The target is a RadC-like JAB domain-containing protein from Daejeonella.

Target sequence: MKKVSDIKIIYTPKIKHSKLPEIFSAHEAHLLFRKSWDIGKLYLVEQFKAMYLNSNGKVLGIYEISSGGLTYTQVDTRLIFLGAIKCCATSIILAHNHPSGNREPSDSDLRITRRLKEAGRLLEINIWDHLIITPEGYTSMRVSKIIR

Starting minibinder: GYLVKVIGKLKKLFVFYGPDSTEEEMQEFVEAILEAFKDDEDYEEIKEAIKKLYEEYLERKRRLQ

The two are predicted to dock like this:
Amino acid sequence: MKKVSDIKIIYTPKIKHSKLPEIFSAHEAHLLFRKSWDIGKLYLVEQFKAMYLNSNGKVLGIYEISSGGLTYTQVDTRLIFLGAIKCCATSIILAHNHPSGNREPSDSDLRITRRLKEAGRLLEINIWDHLIITPEGYTSMRVSKIIR
Amino acid sequence: GYLVKVIGKLKKLFVFYGPDSTEEEMQEFVEAILEAFKDDEDYEEIKEAIKKLYEEYLERKRRLQ
Repeated sequence: MKKVSDIKIIYTPKIKHSKLPEIFSAHEAHLLFRKSWDIGKLYLVEQFKAMYLNSNGKVLGIYEISSGGLTYTQVDTRLIFLGAIKCCATSIILAHNHPSGNREPSDSDLRITRRLKEAGRLLEINIWDHLIITPEGYTSMRVSKIIR
Repeated sequence: GYLVKVIGKLKKLFVFYGPDSTEEEMQEFVEAILEAFKDDEDYEEIKEAIKKLYEEYLERKRRLQ
């Protein structure tokens, strides 16, 4: 049987829930994502990450979804929810980087976000936002009203 | 609790993704689930539940043919 894509959790605090990081804004989420991101890779390759949150905005972990090589890669949306189920998250904030500096979401970024929101509605797991992180800044799809 | 919540959400994943997935794609997903929970103290219960969900998926697939 063919092996599935590697699943790697980059940020999983082994601390009490009362001491977990809290976030209440796209900017705060962006800062935490950037802290978790290997700065060398931020400029070189596209990566996709999910931040899992409980109902109080506490960050349960940040999950790197590795699916392939040095170019734009396909994201298996089932693995994103599998991570959420494993850590009992009720909300997800998505992020991926554009090494080019282009802050605009691609059509495939929009399609994956729409599909994740559709599945999340069934699972009662809220897709709170999707951030595009660039070397010089970021775009929040929710704040920019690209998603609701 | 934990076990009931996990199994319930896994069932919802099968319902959502199954209709548009090939048998190979669902087999790969089953393996990903088992790998993700392999060190969980409830692993055997989760494994049994996944086996049942996969059998239900196969049954549904056959009826649609």

Every structure and change in binding here is a computer prediction, not a measurement.

Q: Is Lys12Ala predicted to strengthen the binder's hold on the target?

A: No, predicted binding gets weaker. Lys12, in the binder's first helix, lies against the target's Leu122 and Leu123, while alanine reaches only Leu123. The binder's Lys9 picks up contact with Leu123, but this apparently cannot replace the cover provided by lysine's long hydrocarbon stem at position 12. The starting design remains the incumbent.

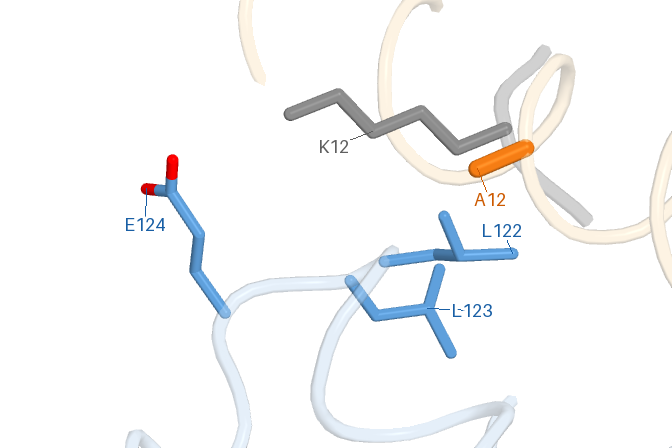
Lys12Ala beside the target's Leu122, Leu123 and Glu124, with the old side chain in gray, the new one in orange and target residues in blue. Each close-up shows one of several predicted models, with close polar atoms joined by dashes; only those that persist from model to model count as bonds in the text.

Q: Does the Phe29Tyr variant bind more tightly than the incumbent in the model?

A: No, it is predicted to bind far less tightly. Phe29, in the binder's second helix, rests against the target's Arg78. Tyrosine keeps that contact and also reaches the target's Leu79 and Leu82. Despite the wider contact, a polar hydroxyl may be a poor fit beside these greasy leucines.

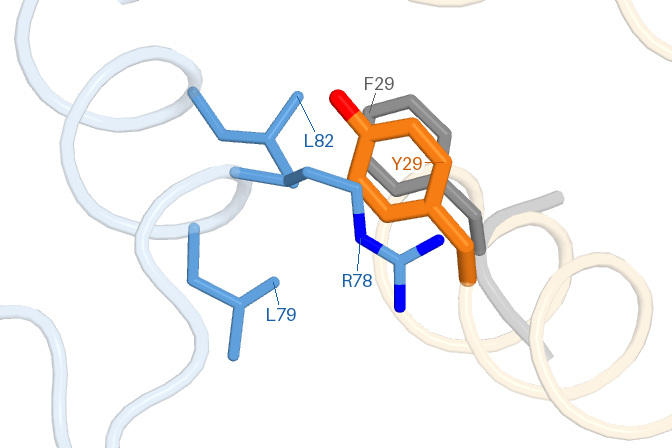
Phe29Tyr with the target's Arg78, Leu79 and Leu82.

Q: What is the verdict on Val6Gly?

A: Detrimental to predicted binding. Val6, in the binder's first helix, sits against the target's Ile85, which glycine only grazes. The cost could come from the lost hydrophobic contact or from glycine's tendency to loosen a helix.

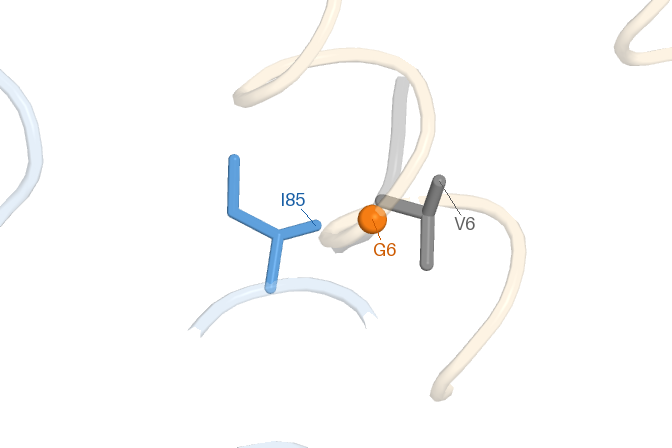
Val6Gly with the target's Ile85.

Q: Suppose Tyr17Asn is introduced. Is binding predicted to drop?

A: Yes, it is predicted to drop. Tyr17, in the binder's first helix, hydrogen bonds to the target's Thr77 and nestles against both Thr77 and Arg78. Asparagine retains only the Arg78 contact, probably because it is too short to reach the threonine. Elsewhere, the binder's Leu10 takes over from Val6 against the target's Ile85.

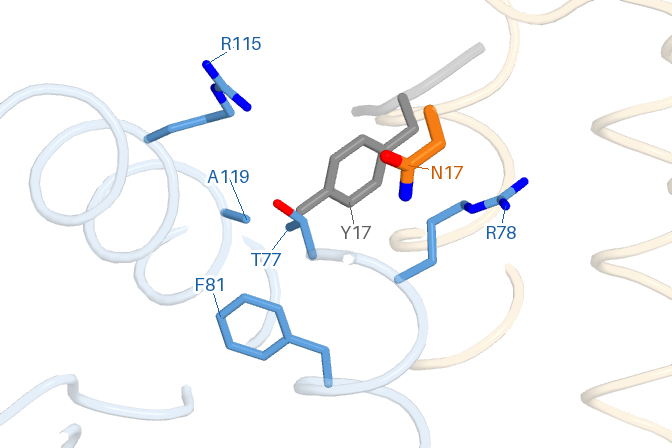
Tyr17Asn with the target's Thr77, Arg78, Phe81, Arg115 and Ala119.

Q: Does the Glu25Gln variant lose affinity for the target?

A: No, it gains predicted affinity. Position 25, in the binder's second helix, hydrogen bonds through its backbone to the target's Arg78 both before and after the replacement. Glutamine keeps glutamate's shape while shedding its negative charge, but the unchanged contact does not explain why that helps. This variant becomes the incumbent, and Gln25 is carried forward.

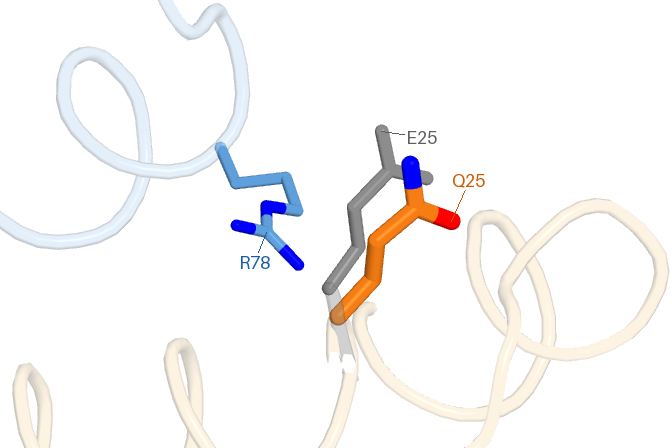
Glu25Gln with the target's Arg78.

Q: Would Tyr17Phe make this binder worse or better at binding?

A: Worse, by the prediction. Phenylalanine still lies against the target's Thr77 and Arg78 and adds contact with Phe81, Arg115 and Ala119, while the binder's Phe29 reaches the target's Leu82. Without a hydroxyl, however, the ring cannot hydrogen bond to Thr77. Asparagine loses the same bond, which suggests that it matters more than the extra packing.

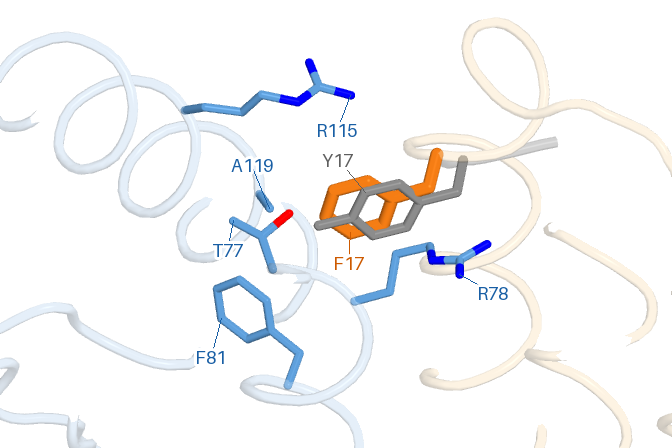
Tyr17Phe with the target's Thr77, Arg78, Phe81, Arg115 and Ala119.

Q: Does Tyr17Arg strengthen the modelled grip on the target?

A: No, predicted binding gets much weaker. The model cannot place this variant reliably, so there are no new contacts to compare. The replacement removes the tyrosine that bonds to the target's Thr77 and would put a positive charge near the target's Arg78, where repulsion is plausible.

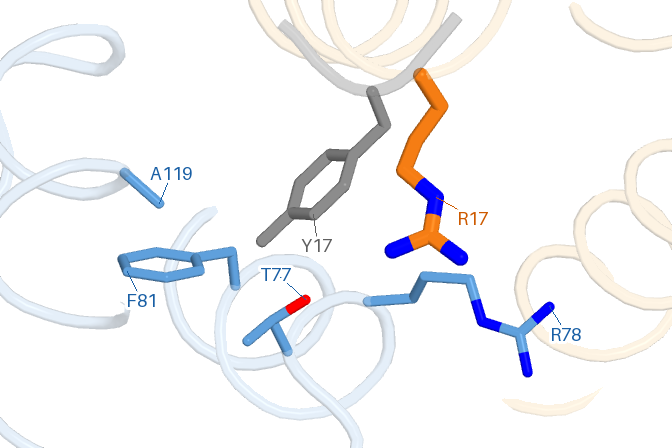
Tyr17Arg with the target's Thr77, Arg78, Phe81 and Ala119.

Q: Is the Lys9Arg variant expected to bind more tightly than the incumbent?

A: No, its predicted binding is about as tight. Lys9, in the binder's first helix, leans on the target's Ile85 and hydrogen bonds to the backbone of Leu123. Arginine keeps Ile85, adds Ile125 and bonds to the target's Ala89 backbone instead. The binder's Lys12 also gains a bond to the target's Leu122 backbone. One long, positive side chain seems to serve about as well as the other, and Lys9 stays.

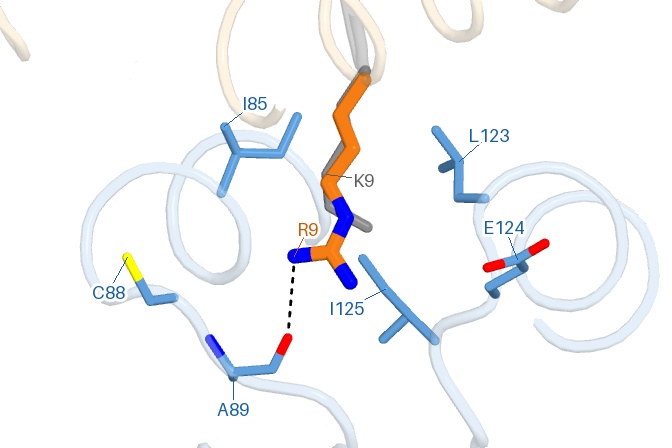
Lys9Arg with the target's Ile85, Cys88, Ala89, Leu123, Glu124 and Ile125.

Q: What is the verdict on Phe29Leu?

A: Roughly neutral for predicted binding. Leucine rests against the target's Arg78 as phenylalanine does, so a nonpolar side chain without a ring appears sufficient. Elsewhere, the binder's Lys12 forms a salt bridge with the target's Glu124, and its Val6 slips off the target's Ile85. The incumbent keeps Phe29.

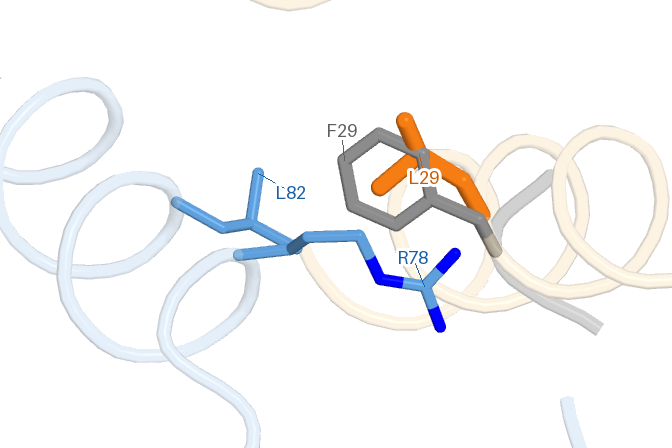
Phe29Leu with the target's Arg78 and Leu82.

Q: Suppose Lys9Gly is introduced. Is binding predicted to drop?

A: No, it is predicted to rise. Glycine gives up the hydrogen bond to the target's Leu123 backbone and scarcely meets Ile85, but the contacts around it change. The binder's Tyr2 now bonds to the backbone of the target's Lys86, Lys5 settles against the target's Cys88, and Lys12 forms a salt bridge with the target's Glu124. The binder's Ala36 loses touch with the target's Leu82.

Removing a long side chain may let the first helix seat more favorably, an option that arginine would not offer. The salt bridge alone is a doubtful explanation, since it also appears with Phe29Leu without a gain. Glu25Gln/Lys9Gly is the new incumbent.

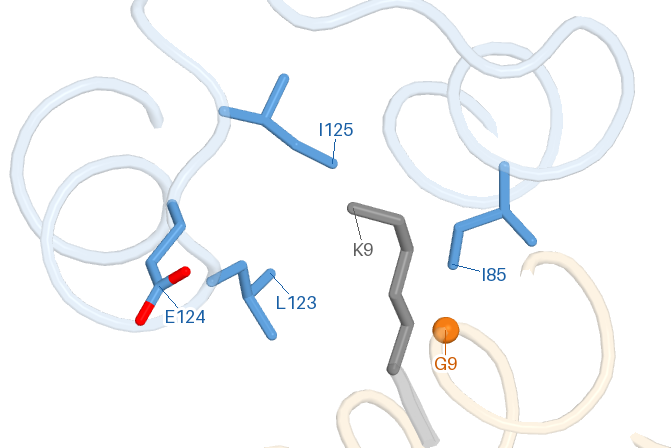
Lys9Gly with the target's Ile85, Leu123, Glu124 and Ile125.

Q: Does the Gln25Val variant lose affinity for the target?

A: Yes, it loses a great deal of predicted affinity, and no dependable bound structure emerges. The binder's Gln25 bonds to the target's Arg78 through its backbone, which valine could do in principle. Valine branches close to the backbone, though, and suits helices less well than glutamine or glutamate, so it may disturb this part of the second helix.

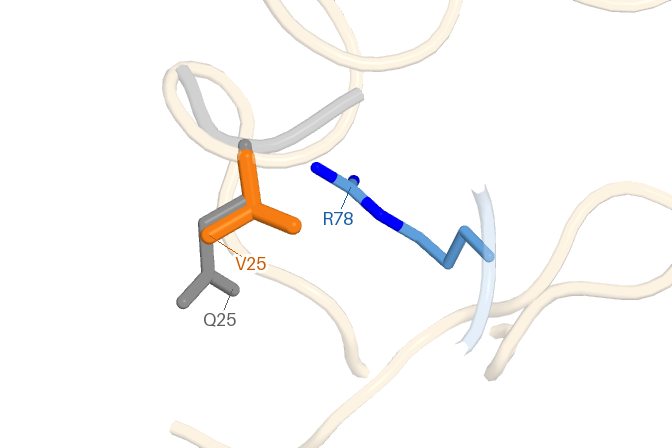
Gln25Val laid onto the earlier design's pose, with the target's Arg78.

Q: With Gly9 now in place, would Phe29Leu make binding worse or better?

A: Neither, as predicted binding stays about level. Leucine again preserves the contact with the target's Arg78. This time the binder's Ala36 regains the target's Leu82, while its Leu13 loses the target's Leu123. Leucine thus looks tolerable in both backgrounds, but Phe29 is retained.

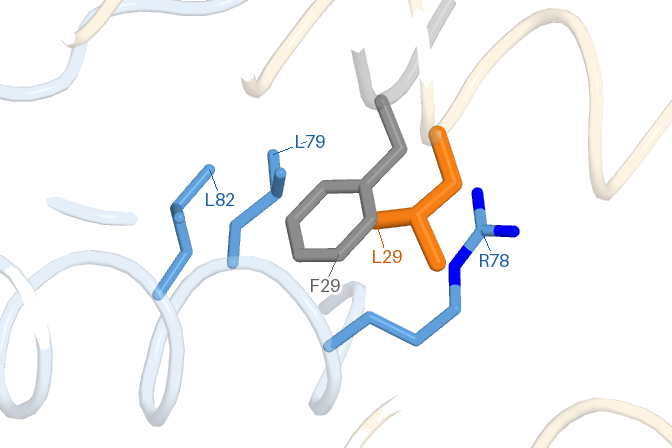
Phe29Leu with the target's Arg78, Leu79 and Leu82.

Q: Is Phe29Asp predicted to strengthen the binder's hold?

A: No, predicted binding falls sharply, and the binder's placement becomes uncertain. Aspartate might seem a natural partner for the target's Arg78, but it removes the nonpolar surface that lies against that residue and brings a charge near the target's Leu79 and Leu82. Together with the tyrosine and leucine variants, this suggests that position 29 prefers a purely hydrocarbon side chain.

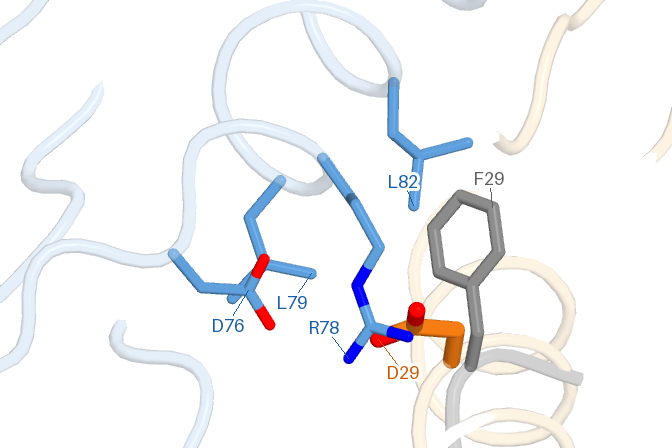
Phe29Asp laid onto the earlier design's pose, with the target's Asp76, Arg78, Leu79 and Leu82.

Q: Does the Phe16Trp variant bind more tightly than the incumbent in the model?

A: No, it is predicted to bind less tightly. Phe16, in the binder's first helix, covers a hydrophobic patch formed by the target's Ala119, Leu122 and Leu123. Tryptophan keeps Ala119 and Leu122 but trades Leu123 for the charged Glu118. The larger ring system probably fits the patch less snugly.

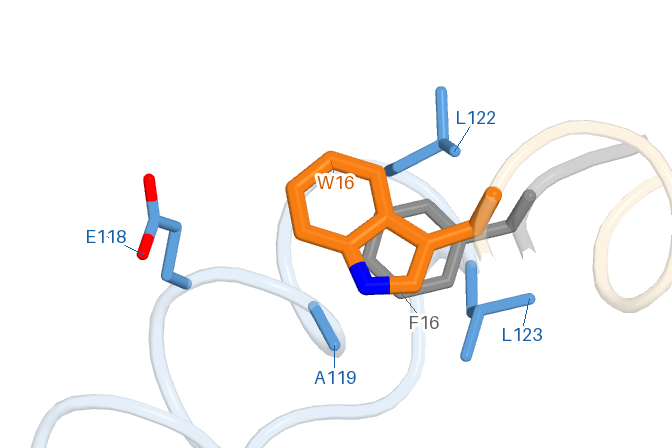
Phe16Trp with the target's Glu118, Ala119, Leu122 and Leu123.

Q: What is the verdict on Leu13Phe?

A: Strongly detrimental to predicted binding. Leu13, in the binder's first helix, fits against the target's Ile85 and Leu123. Phenylalanine keeps Ile85 but touches Arg78 in place of Leu123. The binder's Phe29 and Ala36 gain contact with the target's Leu82, yet the hydrogen bonds from Tyr17 to the target's Thr77 and from Gln25 to its Arg78 both disappear. The bulkier ring appears to push the interface out of alignment.

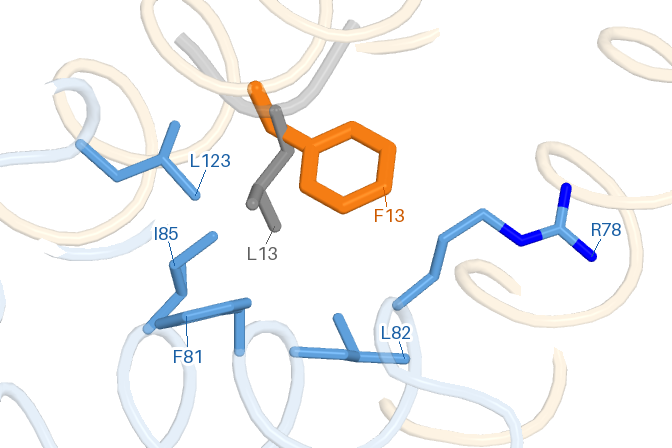
Leu13Phe with the target's Arg78, Phe81, Leu82, Ile85 and Leu123.

Q: Suppose Leu13Asn is introduced. Is binding predicted to drop?

A: Yes, it is predicted to drop steeply, leaving no trustworthy binding arrangement. Asparagine is close to leucine in size, but its polar amide is a poor match for the target's Ile85 and Leu123. Given the phenylalanine result, position 13 seems to need both a nonpolar surface and a leucine-like shape.

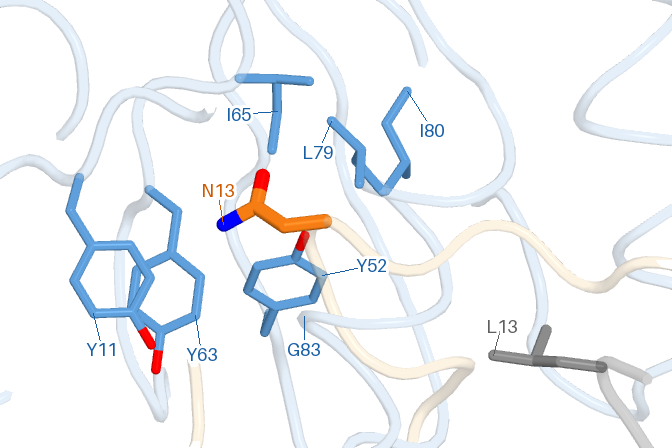
Leu13Asn laid onto the earlier design's pose, with the target's Tyr11, Tyr52, Tyr63, Ile65, Leu79, Ile80 and Gly83.

Q: Does the Leu10Ile variant lose affinity for the target?

A: Yes, much of its predicted affinity is lost, and the model finds no convincing placement. Leu10, in the binder's first helix, only brushes the target's Leu82 and Ile85, so its contacts do not account for so large an effect. Isoleucine's branch near the backbone might upset the helix or the binder's own packing, particularly next to Gly9.

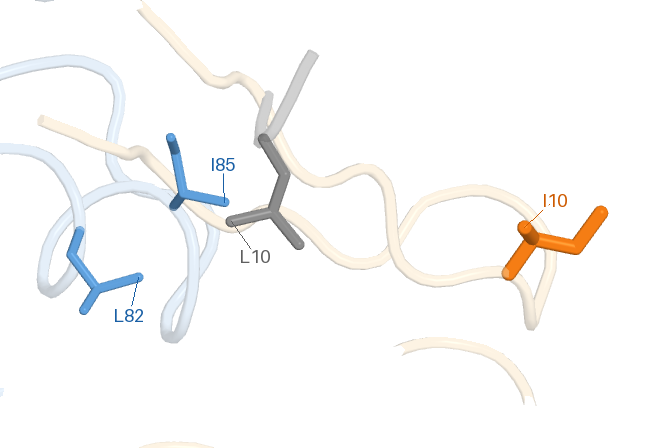
Leu10Ile laid onto the earlier design's pose, with the target's Leu82 and Ile85.

The best design overall is Glu25Gln/Lys9Gly. It is predicted to bind far better than the starting design, with a confidently modelled interface.

Final sequence: GYLVKVIGGLKKLFVFYGPDSTEEQMQEFVEAILEAFKDDEDYEEIKEAIKKLYEEYLERKRRLQ

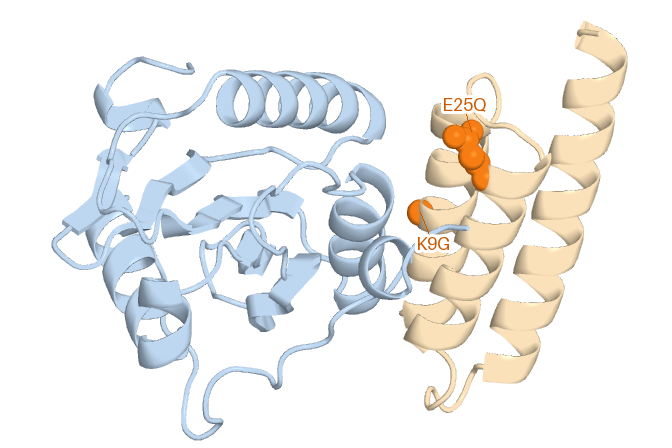
The final complex, with the target in pale blue, the binder in pale orange and the replaced positions, Gly9 and Gln25, as orange spheres.

For this largely helical site, the predictions favor closely fitted hydrophobic side chains supported by well-placed polar contacts. In the binder's first helix, that means Leu13 against the target's Ile85 and Leu123, Phe16 over Ala119, Leu122 and Leu123, and Tyr17 with its hydroxyl bonded to Thr77. They favor the reach of lysine at position 12, near the target's Glu124, and glycine at position 9, with Tyr2 and Lys5 meeting the target's Cys88. Val6 and Leu10 are worth keeping even though neither is a main contact in the final model.

In the binder's second helix, the predictions favor glutamine at position 25 and phenylalanine or leucine at 29, both beside the target's Arg78. The binder's Ile33 contacts the target's Leu82, and Ala36 and Phe37 meet its Lys86, though these positions are untested.

The predictions argue against larger side chains at 13 and 16, polar groups at 13 and 29, giving up the tyrosine at 17, and side chains that branch near the backbone at 10 and 25. Touching more of this target does not by itself improve predicted binding.